# Mutations at the interface of a minibinder with a DUF35 domain-containing protein

A tryptophan on one β-strand of a bacterial DUF35 domain-containing protein marked the site studied here. Other aromatic and aliphatic residues lay near it, and the site also took in an extended strand near the target's N-terminus. The binder was a 73-residue miniprotein. All structures and binding outcomes below came from computation, and none from experiment.

Target sequence: MDRHPHPESREAVSREETTLRVPFLLDVEYRYAVGQYGRRFFTELRDHARLMGVRCPECERVYVPPRPVCGICYHELHEWVEVGPEGTIVGWTVVRIPFIDPMTGEQRPVPYGFAIIRLDGAATSLYHFLDETDERKIRVGQRVRAVFREKREGSLRDILHFRLLEE

Starting binder sequence: ELLTLEEALDYIKEQLGEEDREEQIDFVRYILQHPGFYKKKGEEIIQLNENLRLKLIFDPEEKEIEINIRKEQ

Folding the sequences together gives this model.
Amino acid sequence: MDRHPHPESREAVSREETTLRVPFLLDVEYRYAVGQYGRRFFTELRDHARLMGVRCPECERVYVPPRPVCGICYHELHEWVEVGPEGTIVGWTVVRIPFIDPMTGEQRPVPYGFAIIRLDGAATSLYHFLDETDERKIRVGQRVRAVFREKREGSLRDILHFRLLEE
Amino acid sequence: ELLTLEEALDYIKEQLGEEDREEQIDFVRYILQHPGFYKKKGEEIIQLNENLRLKLIFDPEEKEIEINIRKEQ
């Protein structure tokens, strides 16, 4: 068994590795914004190029995407607040295997960065594209800013991507 | 040996060690369930936090996803 491992894989780095296996699944669930909350979120994005969440009056958590009820306090949420447009990368990937958008049938050219973005002021996160594709340039904790399309249609595509900010 | 998706996600959740782990787990679930990943053999890397990286290896012949979990200590 003749291998030429990557030099880093042979270094004395303290790492724990585990392997799991799962079957392929084609069980794709649709995730829709709830009625009027989703409608307002996308209207604000389309018309004003701003990202809105809803704040809990008790714990002050701001939910993005907006939701009608606080998951902690169970209060109905009514206070809309602007979040971002800057945020922080919480987790990320670079997608190299094409993903076909089930809603439009379109395929975003690979590779592309895709990340969990915590917007400033929000207690929850959004998933969206990055303007970077080089794994060596993307870090957890990195600051980003939403780049909005000039012509917006009322969907998450109105955000072109999140731009990595210089450190 | 072969886990259900939720069993694998539960294991990964245990490795995260943070209070708000649901967003990271939802992200993994989103990535694992998209049909484009099943068309050819390949791999993807997901960095879930500063210390936890997944490598996903898709094998259409075996109809399985191998998840290599690397945890920094």

In the starting model, the binder's second helix lay against the aromatic region, its first strand met target Trp92, and its third strand paired with the target's N-terminal strand. A script chose the mutations, making each mutant from the best design so far, with which it was then compared. Residues belong to the binder unless marked as the target's.

## Helix 2 and its surroundings

The first mutant had serine in place of Gln24, phenylalanine in place of Gln33 and glycine in place of Arg53, and it came out behind in the prediction. All three original residues had only grazed the target. Phe33 gained packing against target Leu25, while Gly53 kept no stable contact and Glu44 stopped packing on target Ile97. These small shifts did not clearly explain the result.

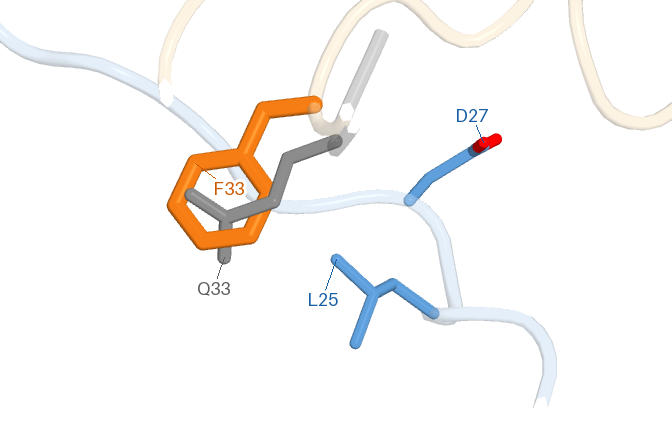
Phenylalanine in place of Gln33 near target Leu25 and Asp27, with the old side chain gray, the new one orange and target residues blue. Only one of the repeated predictions is pictured each time, with dashes for its possible hydrogen bonds; some don't hold up in repeat predictions, and the text doesn't count them.

Isoleucine in place of Phe27, methionine in place of Pro35 and isoleucine in place of Glu44 were strongly disfavored by the calculation, which found no reliable binding arrangement. Phe27 had nestled among target Trp92, Thr93, Phe114, Ala115, Ile116 and Tyr127, a pocket that a branched side chain might fill poorly. Pro35 had touched target Val28, and Glu44 had hydrogen-bonded to the backbone of target Arg96 and Ile97, so other causes were possible.

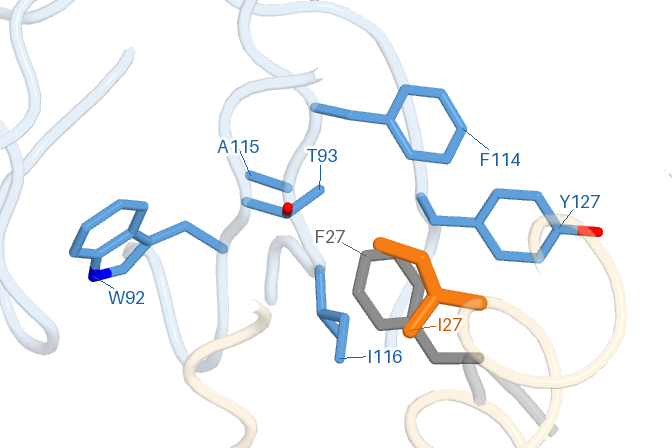
Isoleucine in place of Phe27, among target Trp92, Thr93, Phe114, Ile116 and Tyr127.

With serine in place of Asp26, phenylalanine in place of Tyr38 and methionine in place of Leu48, the mutant fell behind in the prediction. Ser26 gained a backbone hydrogen bond to target Tyr127, and Met48 remained peripheral. Phe38 kept its packing on target Phe24 but lost Leu25 and Leu26, including the hydrogen bond to the Leu25 backbone. Phe27 also lost contact with target Thr93. No single loss could be blamed.

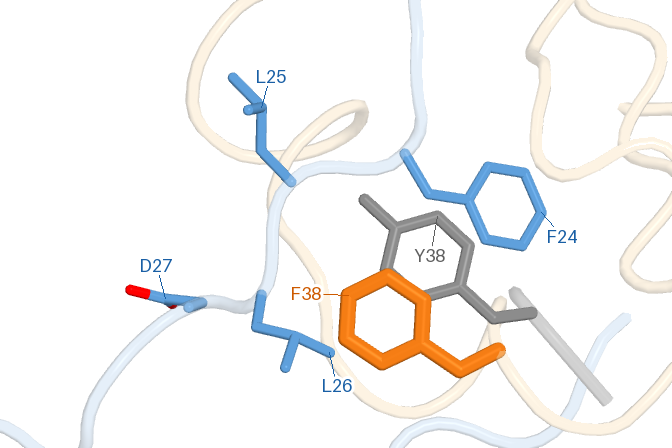
Phenylalanine in place of Tyr38, beside target Phe24, Leu25 and Leu26.

Phenylalanine in place of Asp26, together with tryptophan in place of Phe27, came out far behind, and the complex could not be modelled with confidence. Asp26 had made little contact, whereas Phe27 had been closely surrounded. Two enlarged neighbors may have crowded that part of the site. The starting design remained the best design so far.

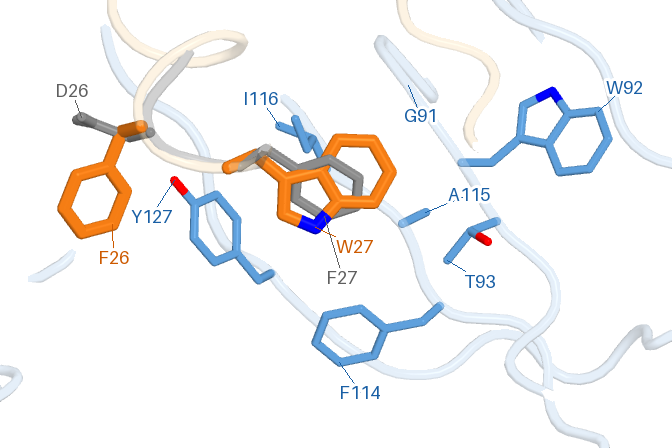
Phenylalanine in place of Asp26 and tryptophan in place of Phe27, near target Trp92, Phe114 and Tyr127.

## The loop after helix 2

The calculation favored asparagine in place of His34 combined with tyrosine in place of Arg70. Asn34 kept the packing on target Phe99 and added a hydrogen bond to the backbone of target Ile97. Tyr70 still packed on target Glu17 but no longer put a positive charge near target Arg15. Either change could have outweighed the packing lost at Glu44, Pro60 and Ile65, and both mutations were carried forward.

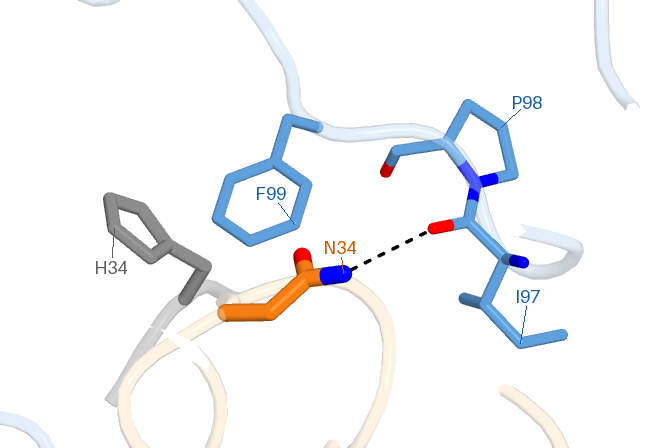
Asparagine in place of His34, beside target Ile97, Pro98 and Phe99.

Histidine in place of Asn34, paired with glycine in place of Lys63, was disfavored by the calculation. The hydrogen bond to target Ile97 disappeared, although the packing at Glu44, Pro60 and Ile65 returned. Gly63 preserved the backbone pairing with target Phe24. This suggested that the asparagine amide was useful, though the flexibility of glycine could also have carried a cost.

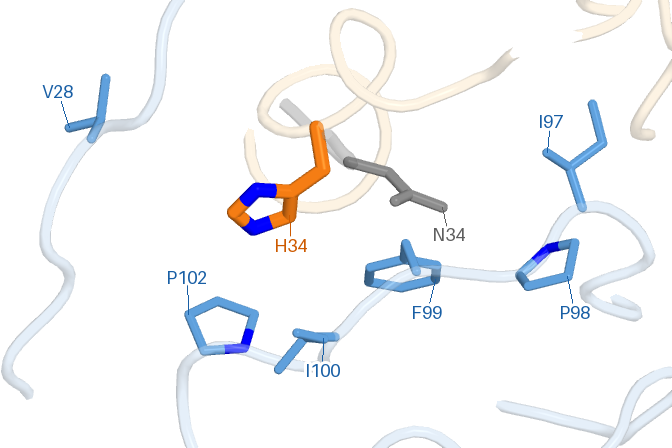
Histidine in place of Asn34, near target Ile97, Pro98 and Phe99.

A mutant with phenylalanine in place of Tyr30 and glutamate in place of Asn34 came out far behind in the prediction. Phe30 retained target Phe114 and Tyr127 but lost Phe99. Glu34 only brushed target Phe99 and made no hydrogen bond to Ile97. Like histidine, a longer, charged side chain seemed a poor match for this stretch of target backbone, although its effect was not separated from that of Phe30.

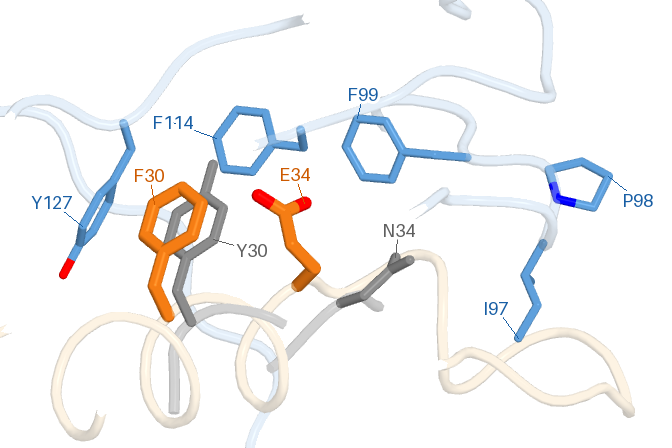
Phenylalanine in place of Tyr30 and glutamate in place of Asn34, with target Ile97, Phe99, Phe114 and Tyr127.

## Helices 2 and 3 and the paired strand

Glutamate in place of Phe27 and tryptophan in place of Tyr38 were heavily disfavored by the calculation, leaving no dependable model of the complex. A carboxylate would be costly to bury in the largely nonpolar pocket, and tryptophan may have been too bulky beside target Phe24, Leu25 and Leu26. Every replacement of Phe27 had now fared this way, though always alongside other mutations.

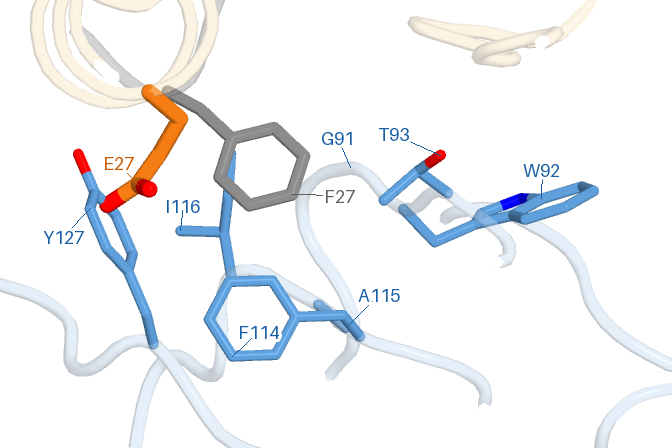
Glutamate in place of Phe27, superimposed on the earlier design's pose among target Trp92, Phe114, Ile116 and Tyr127.

Valine in place of Glu23 with asparagine in place of Glu66 came out about level in the prediction and was not adopted. Val23 packed on target Ile116, giving up a salt bridge to target Arg118 and hydrogen bonds to target Ser125. Asn66 lost a salt bridge to target Arg21. These charge pairs may have been worth little, as is common near solvent, or the new packing may have compensated.

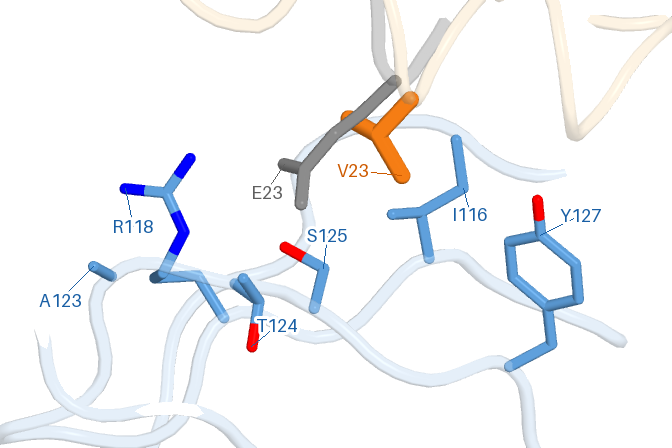
Valine in place of Glu23, near target Ile116, Arg118, Ser125 and Tyr127.

Serine in place of Tyr38 and valine in place of Ile69 came out ahead in the prediction, giving a new best design so far. Ser38 packed only on target Phe24, while Val69 kept the backbone pairing with target Thr18 and the packing on Thr18 and Leu20. Gln33 now packed on target Leu25 and Phe37 on target Phe24, though Lys63 lost its backbone pairing. A smaller residue at 38 may have let its neighbors settle closer. Tyrosine's hydrogen bond there appeared dispensable.

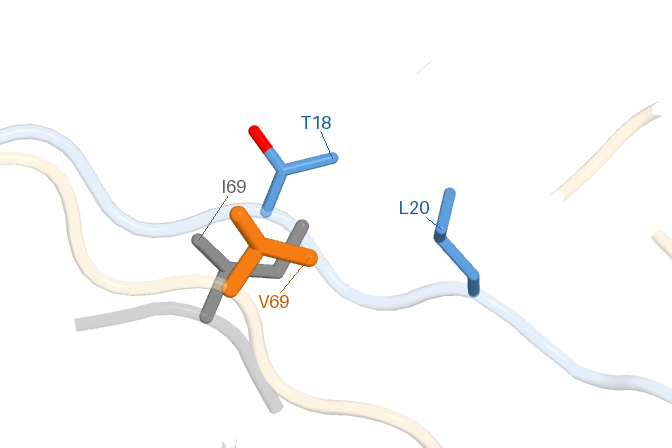
Valine in place of Ile69, beside target Thr18 and Leu20.

## Nonpolar contacts on helix 1 and the sheet

The calculation strongly disfavored tryptophan in place of Ile12, glutamine in place of Ile46 and leucine in place of Phe58, and yielded no trustworthy placement of the binder. Ile12 had packed on target Leu20 and Phe58 on target Ile97, while Ile46 had scarcely reached the target. Changing the size or polarity of these hydrophobic residues might have disturbed the binder's fold as well as its interface.

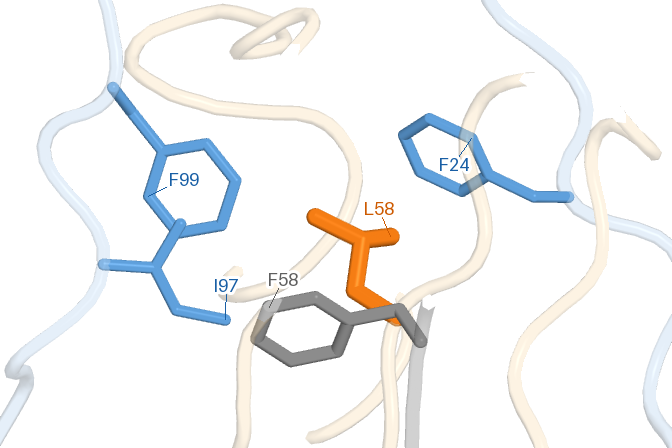
Leucine in place of Phe58, near target Phe24, Ile97 and Phe99.

Tyrosine in place of Leu5, with asparagine in place of Glu66, left the prediction essentially unchanged, and neither was kept. Tyr5 packed on target Leu25 as leucine had, and Asn66 maintained the packing on target Thr19. Position 5 apparently had room for a ring, and asparagine at 66 had now appeared in two neutral mutants.

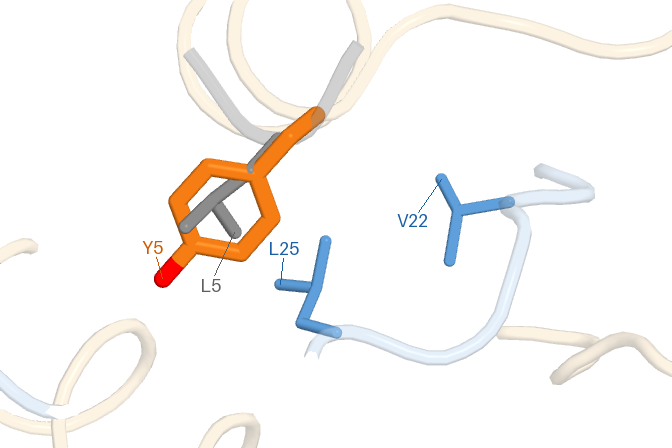
Tyrosine in place of Leu5, near target Val22 and Leu25.

Isoleucine in place of Gln33, methionine in place of Ile46 and leucine in place of Ile65 were favored by the calculation, and all were carried forward. Ile33 shifted from target Leu25 to target Val28 and Tyr30, which the earlier Phe33 had not packed against. Met46 packed on target Thr93, and Leu65 added target Val22 to its contact with Phe24. Asp26 gained hydrogen bonds to target Tyr30 and Tyr127, while Ile67 lost packing. A closer nonpolar fit was a plausible shared explanation.

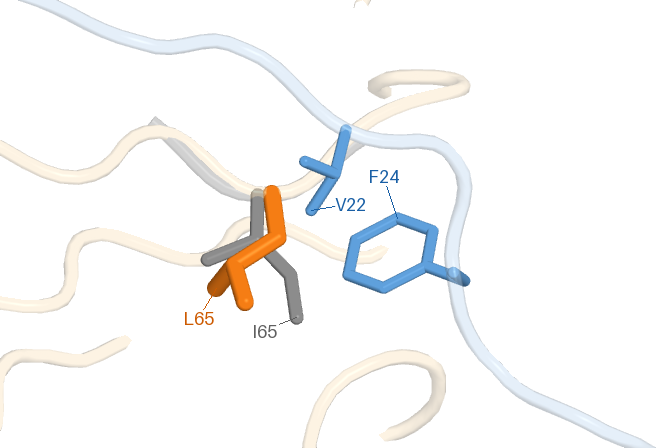
Leucine in place of Ile65, beside target Val22 and Phe24.

## The rim and its polar contacts

With phenylalanine in place of Leu48 and histidine in place of Asn49, the mutant landed far behind in the prediction. Both positions stayed marginal, near target Val90 or Val140, so their own contacts explained little. Elsewhere, Asp26 lost its hydrogen bonds to the target tyrosines and Arg53 approached the like charge of target Arg15, suggesting an indirect effect.

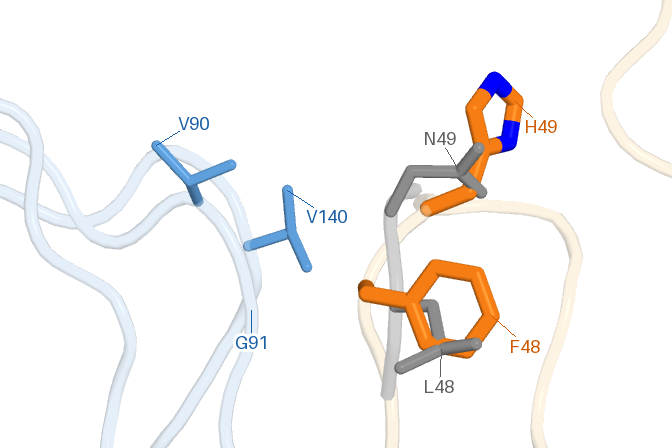
Phenylalanine in place of Leu48 and histidine in place of Asn49, near target Val90, Gly91 and Val140.

Histidine in place of Tyr30 and isoleucine in place of Asn68 were disfavored by the calculation. The binder's Tyr30 had packed broadly and hydrogen-bonded to target Asp101 and the backbone of target Met103. His30 packed only on target Tyr32, Phe99 and Phe114, without those bonds. Ile68 traded a hydrogen bond to target Thr19 for packing on Glu17. Together with the Phe30 mutant, this hinted that position 30 benefited from tyrosine's reach and hydroxyl.

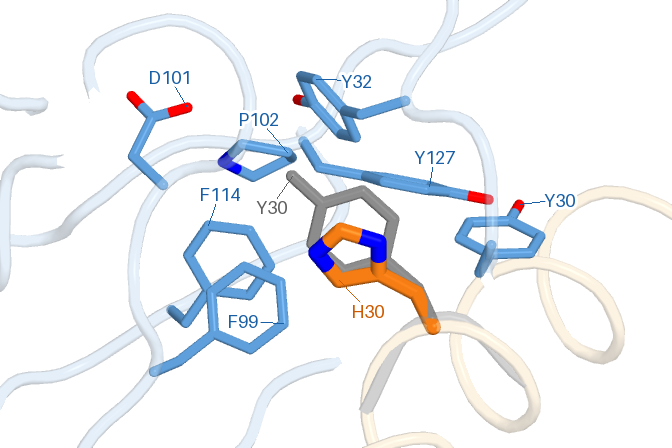
Histidine in place of Tyr30, among target Tyr32, Phe99, Asp101, Phe114 and Tyr127.

Phenylalanine in place of Tyr11, tyrosine in place of Glu23 and glutamine in place of Glu43 came out far behind in the prediction. Phe11 kept its packing but lost the hydrogen bond to target Thr18. Tyr23 lost the salt bridge to target Arg118 and the hydrogen bonds to Ser125, while Gln43 remained peripheral. Because Val23 had shed the same bonds in a neutral mutant, the ring's bulk or the missing hydroxyl at 11 seemed likelier causes.

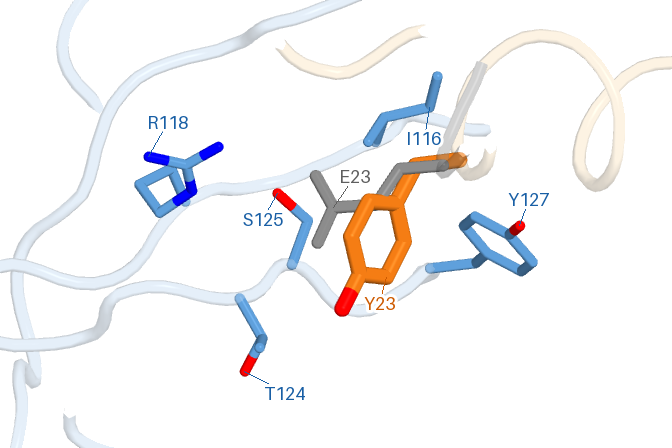
Tyrosine in place of Glu23, near target Arg118, Thr124, Ser125 and Tyr127.

The calculation also strongly disfavored glutamate in place of Leu5 with histidine in place of Glu64. Glu5 still touched target Leu25, but set a charge against a nonpolar partner where leucine and tyrosine had both been tolerated. His64 exchanged the salt bridge to target Arg21 for a hydrogen bond. Asp26 and Tyr30 also lost hydrogen bonds to the target, so the cost may have been spread widely.

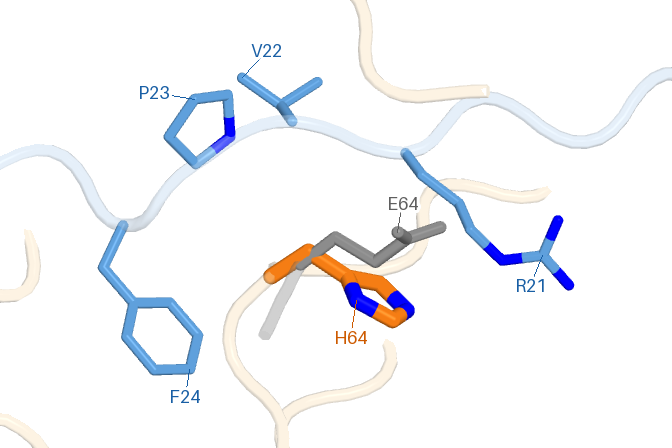
Histidine in place of Glu64, near target Arg21, Val22, Pro23 and Phe24.

## The interface as a whole

The best design overall carried Ile33, Asn34, Ser38, Met46, Leu65, Val69 and Tyr70. It came out far ahead of the starting design in the prediction, with a confidently modelled interface.

Final binder sequence: ELLTLEEALDYIKEQLGEEDREEQIDFVRYILINPGFSKKKGEEIMQLNENLRLKLIFDPEEKELEINVYKEQ

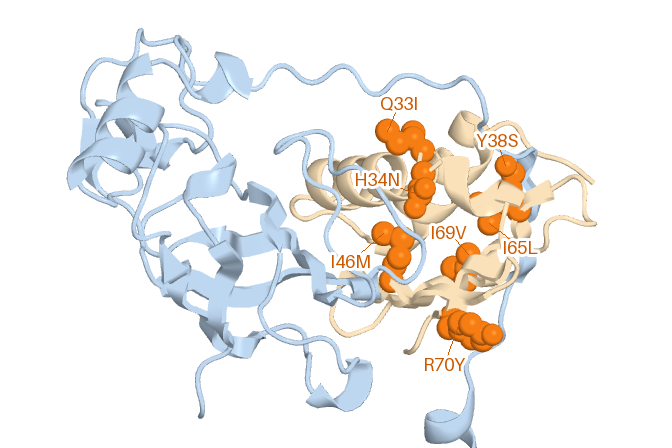
The final complex, with the target pale blue, the binder pale orange and side chains differing from the start shown as orange spheres.

Because mutations were made in groups, preferences at single positions remained inferences. The predictions favored phenylalanine at 27, in the pocket lined by target Trp92, Phe114 and Tyr127, and tyrosine at 30, reaching toward target Asp101. They favored asparagine at 34 and glutamate at 44 against the target backbone around Ile97. Strand 3 stayed paired with the target from Thr18 to Val22, with aliphatic residues at 65 and 69 and an uncharged residue at 70, near target Arg15. Nonpolar packing at 33 and 46 and a small side chain at 38 accompanied the gains.

The predictions argued against replacing Phe27, introducing charge at 5 or 34, and adding bulky rings at 12, 23, 26 or 48. Salt bridges from 23 and 66 appeared negotiable. Overall, the calculation favored a snug aromatic anchor, intact strand pairing and polar groups placed where the target offered a hydrogen-bonding partner.